Designing a minibinder against a Chlamydiota anti-sigma factor antagonist

The surface this binder covers is a mostly helical patch on an anti-sigma factor antagonist from Chlamydiota. Leucine, methionine, phenylalanine and isoleucine give the patch a hydrophobic character, with lysines and arginines close by. The 92-residue binder meets it mainly through helices 1 and 4, along with helix 5 and nearby loops. All structures here, and every reported gain, loss or tie in binding, are computational estimates rather than measurements.

Target sequence: MGVGLRIELEEVEQRVILRIDGRIDAASAPILDRKINSLIDEQHTHLILDFTRTDYLSSAGMRVLLSAIKKLKPQKGGVVLFGASEEVLEVIRMAGFDKIFRIYSSEKEALQHQSPSK

Starting binder: SLNLAEQLQIFQALMINGDPDIESILEEMKKSFKDSKYSDDFEKFYKAVKKSDDIGNLSDEGFDLFFDLQKKVNKEEKVSDAAENEVKKLLQ

Structure prediction before any mutation:
């Protein structure tokens, strides 16, 4: 059953975007983790996460994102975020993850800086 | 010399890299945090990390303590441009 998080995959310009809707907390973070790992298993090395409808990001969510970066780094891949609210951005910045992730304000900017992966 | 926020950021980068130097930086952080107002928070983190044989793969508890420590330190100290460039080099 849902725990206040939905994730939809959408292909845009030969890139897969994870559209995140809801809260990323201890109860829901496993949903995001499983989606990310599925994409990694399908050999997607460059992940784009749409935070436009993300209401909340906990330490558990940050652990999932860190795990993704660690898995993708050997493949010269990475994680890109866009559309995060100021509240979510504050969490990311206070944890120093703004030095780790590429974070954009819009989908257009994210797509401009991310080559098609695979 | 690196301030406390910069040391935490370097630790985070080494953790992502799986870099063996992470143990050395952890011990230097212990020295730097000893006389700081974050000493108690750091000791909780340090103990959680030392429970594991693999410092670079934090347990959930270790990560939560690191996350909270980083938030507290980053409110009062800033990562310089030079340290940020070093983090970028470590990550790419």
């Amino acid at each position: 059953m849902g725990v206040g998080l939905r994730i939809e995959l959408e292909e845009v310009e030969q890139r897969v975007i994870l559209r995140i809707d809801g809260r990323i907390d201890a109860a829901s973070a496993p949903i995001l983790d499983r989606k990310i790992n599925s994409l990694i298993d399908e050999q997607h090395t460059h992940l784009i996460l749409d935070f436009t409808r993300t209401d909340y990001l906990s330490s558990a969510g940050m652990r999932v994102l860190l795990s993704a970066i660690k898995k993708l780094k050997p493949q010269k891949g990475g994680v890109v975020l866009f559309g995060a609210s100021e509240e979510v951005l504050e969490v990311i910045r206070m944890a120093g993850f703004d030095k780790i992730f590429r974070i954009y304000s819009s989908e257009k900017e994210a797509l401009q800086h991310q080559s098609p992966s695979k | 010399s690196l301030n406390l926020a910069e040391q935490l950021q370097i630790f985070q980068a080494l953790m992502i890299n799986g870099d063996p130097d992470i143990e050395s930086i952890l011990e230097e952080m212990k020295k730097s945090f000893k006389d700081s107002k974050y000493s108690d928070d750091f000791e909780k983190f340090y103990k959680a990390v030392k429970k594991s044989d693999d410092i670079g793969n934090l347990s959930d508890e270790g990560f939560d303590l690191f996350f909270d420590l980083q938030k507290k330190v980053n409110k009062e100290e800033k990562v310089s441009d030079a340290a940020e460039n070093e983090v970028k080099k470590l990550l790419q």

Each round mutates the running best, which is initially the starting binder. Mutated residues always belong to the binder.

Round 1. Gly62→Ala adds a methyl group in helix 4, where the glycine has no lasting contact with the target. The binder is predicted to end up binding about as well as before. Alanine stays out of contact too. It generally suits a helix better than glycine, but brings no evident benefit here and is not kept.

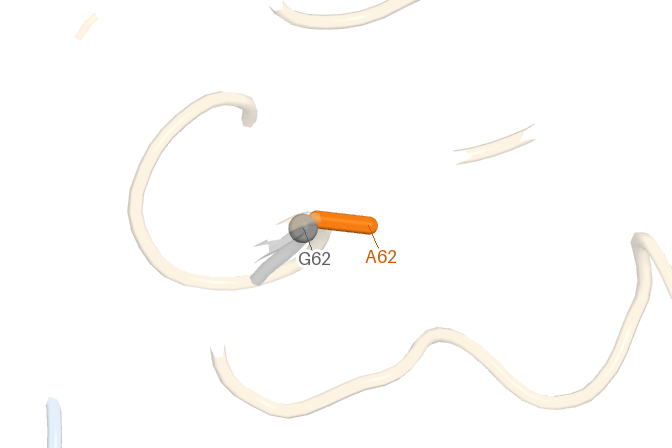
Gly62→Ala, with no target residue near enough to draw; close-ups show the old side chain in gray, the new one in orange and target residues in blue. These views use one predicted model apiece and draw its polar contacts as dashes; only those that persist from model to model count as bonds in the text.

Round 2. Gln12→Leu replaces a polar helix 1 residue lying against target Phe97 and Ile100. This variant is predicted to bind the target better and becomes the running best. Leucine keeps the same partners. The likely gain is chemical fit: an amide is costly to bury without a hydrogen bond, whereas a hydrocarbon side chain suits these greasy neighbours.

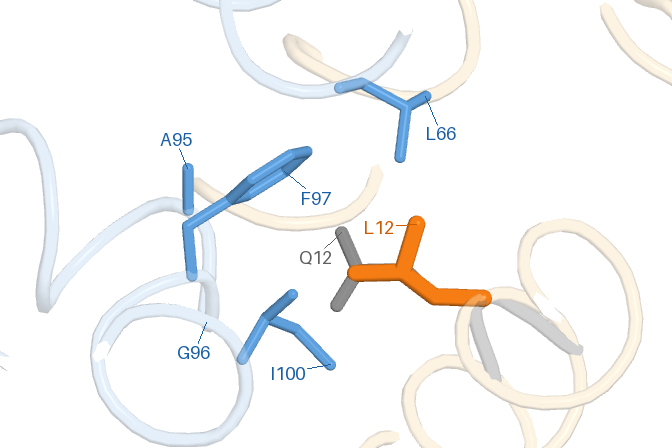
Gln12→Leu beside target Leu66, Phe97 and Ile100.

Round 3. Asn74→Phe removes a helix 4 amide that hydrogen-bonds to the backbone of target Met94. Predicted binding is essentially unaffected, so asparagine stays. The ring rests against target Gly96, while binder Gln9 and Ile16 lose some packing. The new contact may offset the losses, and the hydrogen bond appears dispensable.

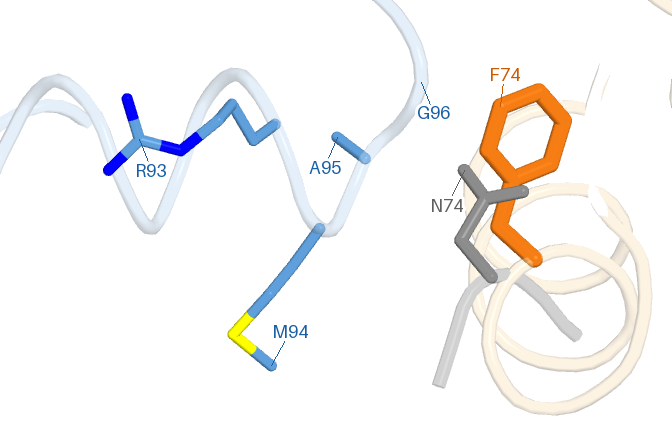
Asn74→Phe near target Met94, Ala95 and Gly96.

Round 4. Phe63→Val, Asp64→Met and Gln70→Leu all alter helix 4. Phe63 touches target Ser59, Met62, Arg63, Leu66 and Phe97; Asp64 hydrogen-bonds to target Ser59 and forms a salt bridge with target Arg63; Gln70 touches target Ala95 and hydrogen-bonds to its backbone. Together the mutations sharply lower predicted affinity and are discarded. Valine reaches only target Arg63 and Leu66, methionine makes no stable contact, and leucine keeps the Ala95 contact without the hydrogen bond. Losing both a large ring and a charge pair is a plausible cause, though no mutation is isolated.

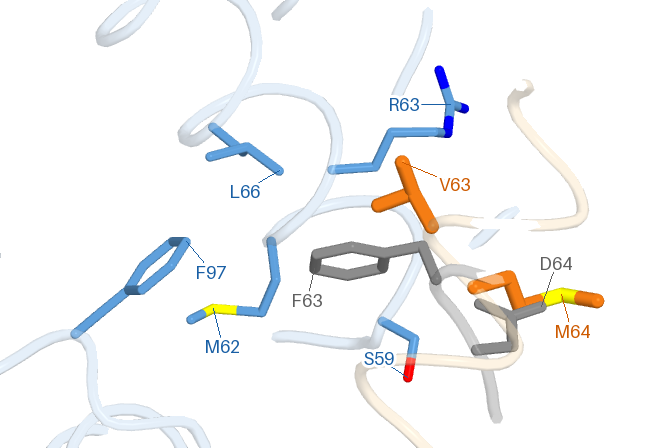
Phe63→Val and Asp64→Met with target Ser59, Met62, Arg63, Leu66 and Phe97.

Round 5. Leu91→Arg changes a helix 5 residue that leans on target Ile100. With arginine in place, modelled binding is weaker than for the running best, so leucine stays. Arginine holds no steady contact. It probably gives up useful hydrophobic packing, and its positive charge may be unwelcome near the target's lysines.

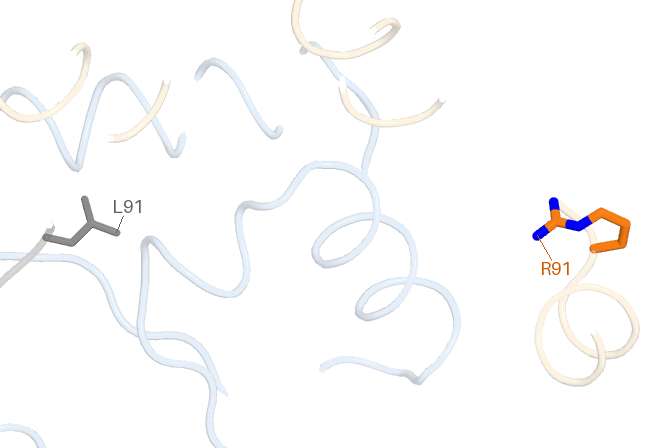
Leu91→Arg, with the old binder laid onto the new pose and no target residue close enough to draw.

Round 6. Asn74→Pro again replaces the residue bonded to the backbone of target Met94. The binder is expected to end up binding worse, and proline is dropped. It does not engage the target, and binder Gln9 and Glu84 lose their packing against target Lys99. Since phenylalanine also gives up the hydrogen bond without a penalty, the likelier problem is proline distorting helix 4 and offering no replacement contact.

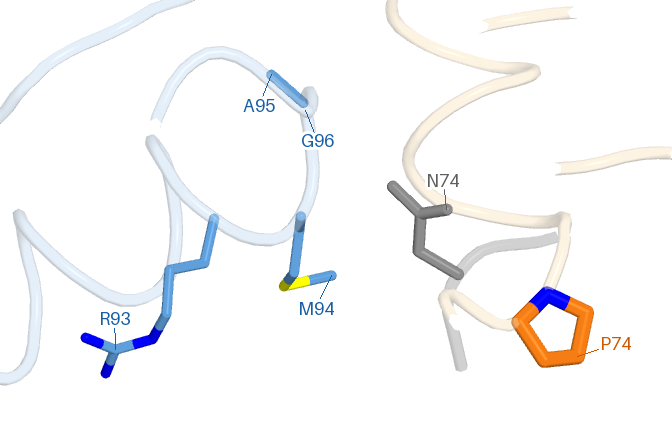
Asn74→Pro near target Arg93, Met94, Ala95 and Gly96.

Round 7. Gln70→Met swaps out the helix 4 amide that touches target Ala95 and bonds to its backbone. The variant is predicted to bind better and becomes the running best. Methionine retains the Ala95 contact without the hydrogen bond. A flexible, nonpolar chain probably suits this spot better than an amide, which must shed water to make its bond.

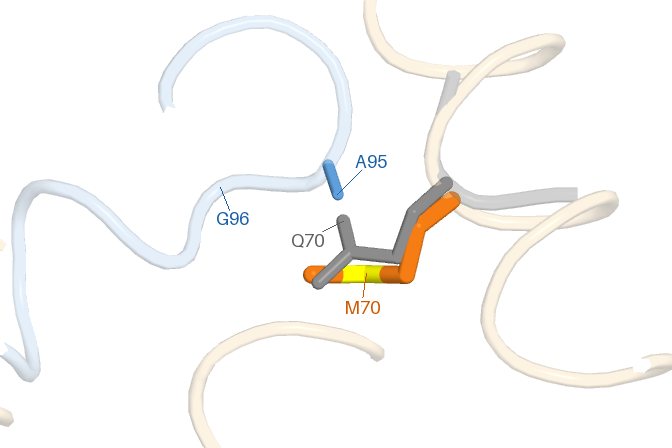
Gln70→Met beside target Ala95 and Gly96.

Round 8. Met15→Leu alters a helix 1 residue that now only grazes target Lys70. Computed binding is about unchanged, and methionine stays. Leucine brushes target Leu66 and Lys70, so one light hydrophobic contact seems to stand in for another.

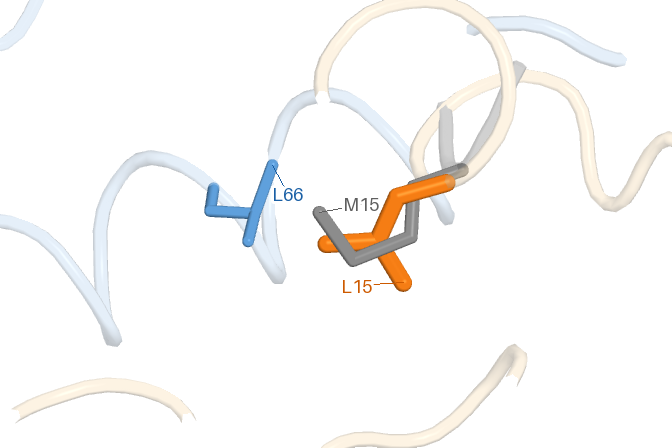
Met15→Leu near target Leu66.

Round 9. Gly56→Asn adds a side chain to a loop residue whose backbone hydrogen-bonds to target Lys70. This leaves predicted affinity much as it is, and the mutation is not kept. Asparagine makes the same backbone bond, which needs no particular side chain.

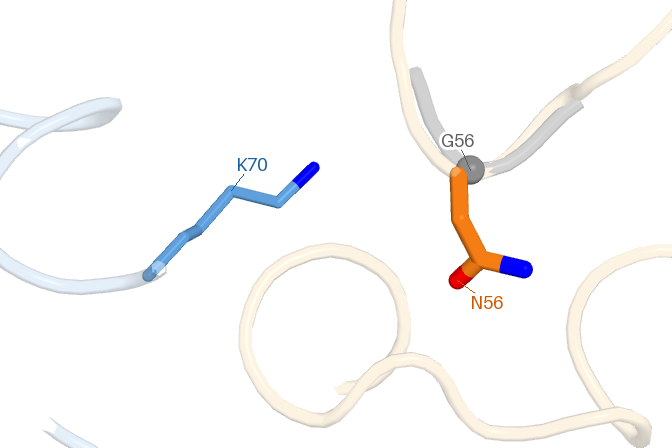
Gly56→Asn beside target Lys70.

Round 10. Leu12→Met, Phe63→Met and Asp64→Thr come together. Leu12 contacts target Leu66, Phe97 and Ile100, Phe63 spans the patch from target Ser59 to Phe97, and Asp64 bonds to target Ser59 and Arg63. With these in place, predicted binding is far weaker than for the running best, and none is kept. Met12 trades target Leu66 for Gly96, Met63 touches only target Arg63 and Leu66, and Thr64 keeps the hydrogen bond but not the salt bridge. As in round 4, the ring and charge vanish together, so their effects cannot be separated.

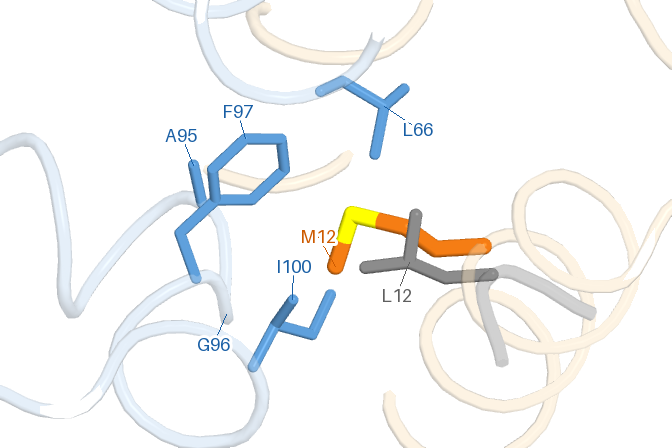
Leu12→Met with target Leu66, Gly96, Phe97 and Ile100.

Round 11. Phe63→Tyr adds a hydroxyl to the ring contacting target Ser59, Met62, Arg63, Leu66 and Phe97. The binder ends up with about the same predicted binding, and phenylalanine stays. Tyrosine touches only target Arg63 and Leu66, while binder Phe67 shifts from target Ala95 to Phe97. Valine and methionine have those same partners at position 63, so a shorter contact list cannot alone explain rounds 4 and 10. Aromatic bulk may matter, or the accompanying mutations may be responsible.

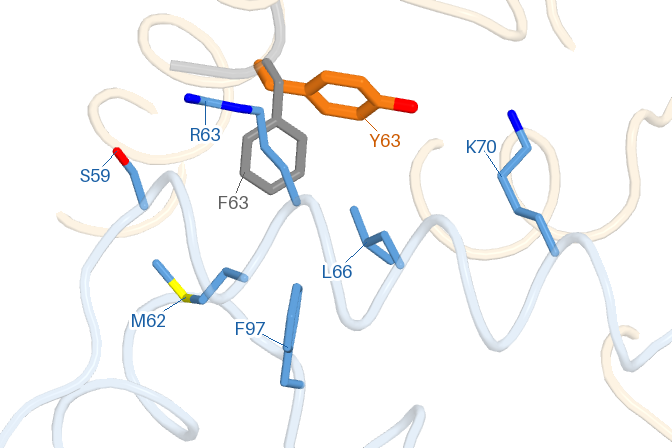
Phe63→Tyr among target Ser59, Met62, Arg63, Leu66 and Phe97.

Round 12. Met15→Tyr, Phe67→Val and Val79→Asp are combined. Met15 grazes target Lys70, Phe67 in helix 4 covers target Ser59, Met62 and Ala95, and loop residue Val79 lies against target Lys99. The variant is predicted to bind worse and is set aside. Tyr15 gains contact with target Leu66 and Lys70, including a backbone hydrogen bond, but Val67 only skims the surface and Asp79 loses touch. Lost packing at 67 and 79 may outweigh the gain at 15.

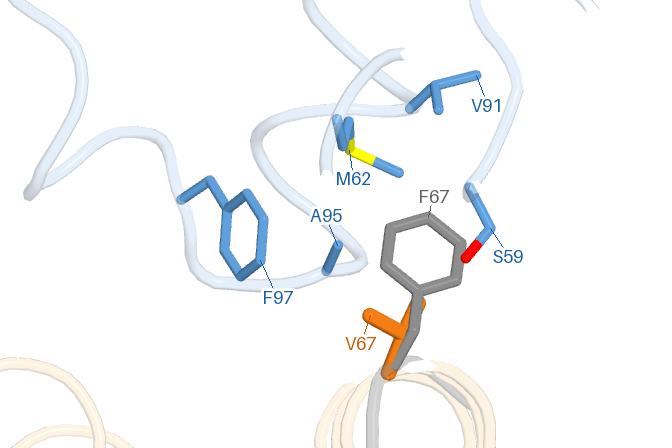
Phe67→Val with target Ser59, Met62, Val91, Ala95 and Phe97.

Round 13. Asp60→Asn neutralizes a helix 4 residue that forms a salt bridge with target Arg63. Modelled binding is largely unaffected, and aspartate stays. Asparagine still touches the arginine and hydrogen-bonds to it, while binder Asp64 also loses its salt bridge. A neutral polar partner seems sufficient here, which argues against blaming earlier losses on charge alone.

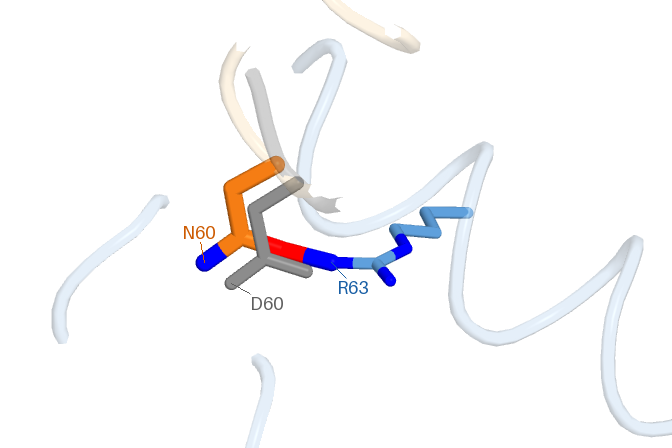
Asp60→Asn beside target Arg63.

Round 14. Leu12→Met, Met70→Gln and Glu84→Asp change residues touching, respectively, the target's Leu66, Phe97 and Ile100 cluster, its Ala95 and its Lys99. The combination greatly lowers predicted affinity and is discarded. Met12 loses target Leu66, Gln70 regains its bond to the target backbone, and Asp84 in helix 5 adds a salt bridge to target Lys99. Undoing round 7 probably contributes, and the new polar bonds evidently do not make up the deficit.

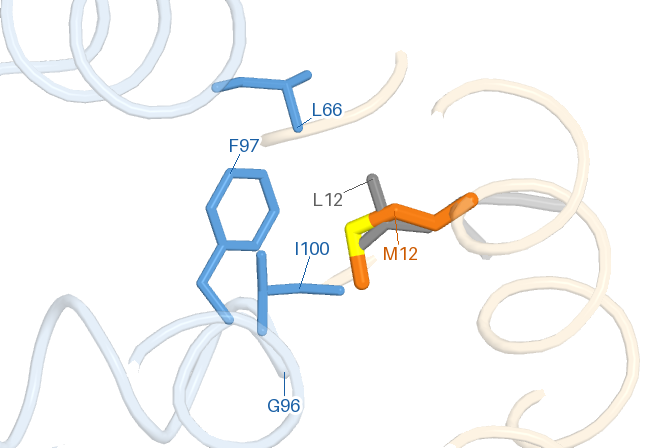
Leu12→Met with target Leu66, Gly96, Phe97 and Ile100.

Round 15. Asn74→Glu, Lys75→Ile and Glu84→Asp are made together. Asn74 bonds to the backbone of target Met94, Lys75 lightly touches that residue, and Glu84 lies against target Lys99. With them in place, expected binding is weaker than for the running best, so all are dropped. Glu74 touches target Met94 and bonds to the Ala95 backbone, Ile75 makes no lasting contact, and Asp84 again forms its salt bridge. Binder Gln9 loses its bond to target Gly96 but gains one to Lys99. These mixed changes do not point to a single cause.

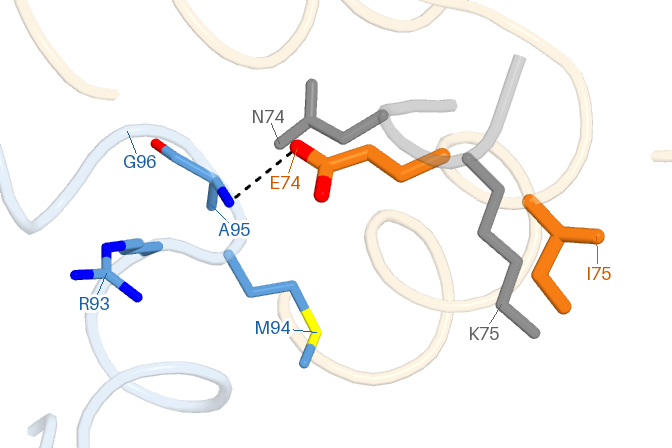
Asn74→Glu and Lys75→Ile near target Arg93, Met94, Ala95 and Gly96.

Round 16. Phe67→Leu shrinks the side chain covering target Ser59, Met62 and Ala95. The binder is predicted to bind about as well as before, and phenylalanine stays. Leucine keeps target Ser59 and Met62 and reaches Phe97 in place of Ala95. Set beside valine's faint contacts in round 12, this suggests the position needs hydrophobic reach more than a ring.

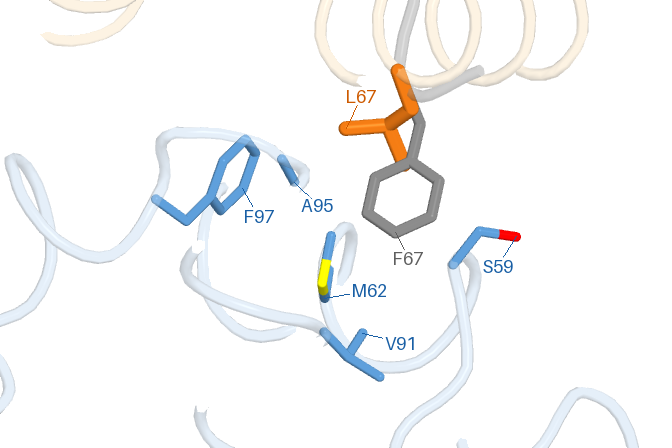
Phe67→Leu with target Ser59, Met62, Ala95 and Phe97.

Round 17. Gly18→Asn, Ile55→Val and Gly56→Asn all fall in loops. Of the old residues, only Gly56 steadily contacts the target, through its backbone bond to Lys70. This variant is predicted to bind better, and all three mutations enter the running best. Asn18 adds a hydrogen bond to target Lys70, as does the backbone of binder Met15. Asn56 keeps its bond and Val55 stays out of contact. Since Gly56→Asn alone is neutral, Asn18 is a plausible source of the gain, though it is not tested separately.

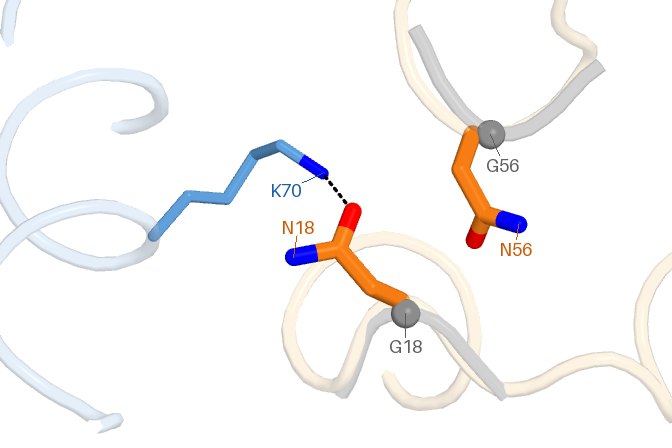
Gly56→Asn and Gly18→Asn around target Lys70.

Round 18. Met15→Leu, Asp35→Gly and Phe63→Tyr are combined. Met15 now touches target Leu66 and bonds through its backbone to Lys70, loop residue Asp35 makes no contact, and Phe63 retains its broad footprint. Predicted binding hardly moves, and the running best stands. Leu15 keeps only the backbone bond, Gly35 touches nothing on the target, and Tyr63 behaves as in round 11. This agrees with the neutral single mutations at 15 and 63.

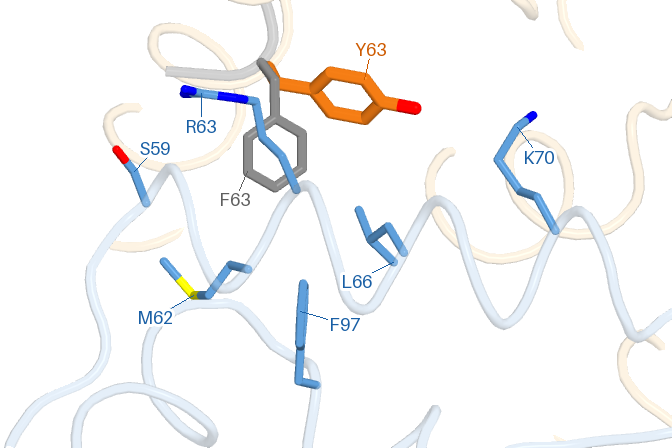
Phe63→Tyr among target Ser59, Met62, Arg63, Leu66, Lys70 and Phe97.

Round 19. Gln9→Arg, Phe63→Tyr and Lys75→Glu come together. Gln9 in helix 1 touches target Gly96 and Lys99 and hydrogen-bonds to the Gly96 backbone, Phe63 spans its usual patch, and Lys75 touches target Met94. The mutations lower predicted affinity steeply and are not kept. Arg9 loses target Gly96 and remains beside the like-charged Lys99, Tyr63 again touches only target Arg63 and Leu66, and Glu75 keeps target Met94. Because tyrosine is tolerated twice before, suspicion falls mainly on Arg9, although Glu75 cannot be cleared.

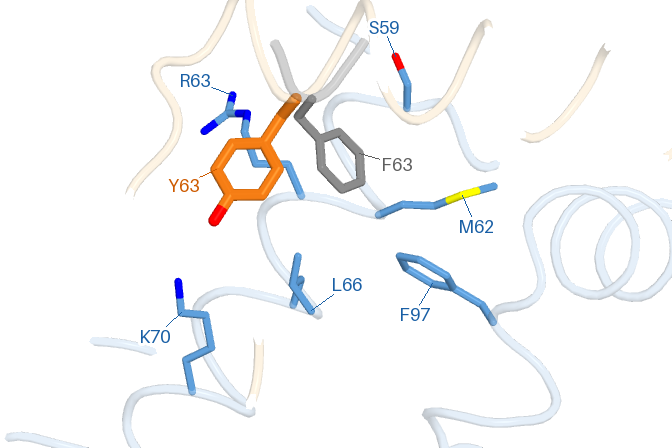
Phe63→Tyr with target Ser59, Met62, Arg63, Leu66 and Phe97.

The best design overall comes from round 17 and carries Gln12→Leu, Gly18→Asn, Ile55→Val, Gly56→Asn and Gln70→Met. It is predicted to bind far better than the starting binder, and its interface is modelled with confidence.

Final binder: SLNLAEQLQIFLALMINNDPDIESILEEMKKSFKDSKYSDDFEKFYKAVKKSDDVNNLSDEGFDLFFDLMKKVNKEEKVSDAAENEVKKLLQ

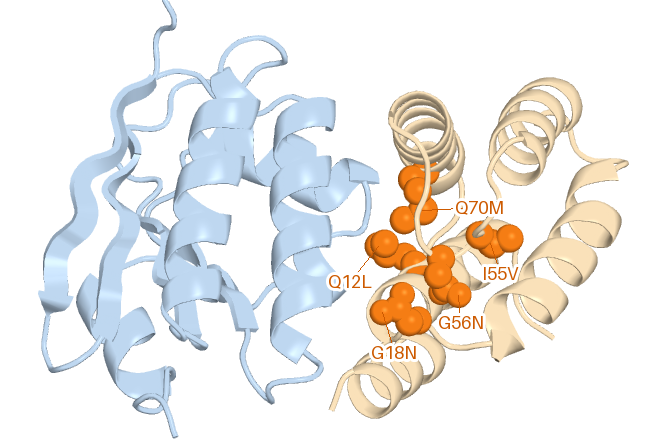
The whole final complex, with the target in pale blue, the binder in pale orange and side chains that differ from the start as orange spheres.

The predictions favor a hydrophobic centre on this target. The clearest preferences are leucine at binder position 12, against target Phe97 and Ile100, and methionine at 70, against target Ala95. They also support an aromatic ring at 63, phenylalanine or leucine at 67 over target Met62, and leucine at 91 beside target Ile100.

Around that centre, the favored design offers hydrogen-bond partners: Gln9 for the backbone of target Gly96, Asp60 and Asp64 for target Arg63, and Asn18 and the backbones of 15 and 56 for target Lys70. Asparagine also serves at 60, and binder positions 15, 56 and 62 tolerate the single swaps tried.

The predictions argue against proline at binder position 74, arginine at 91 and glutamine at 12 or 70. With less certainty, since these appear only in combinations, they disfavor arginine at 9, a non-aromatic residue at 63, valine at 67 and replacing Asp64. Extra polar bonds at the rim should not be expected to repay a poorer hydrophobic fit in the centre.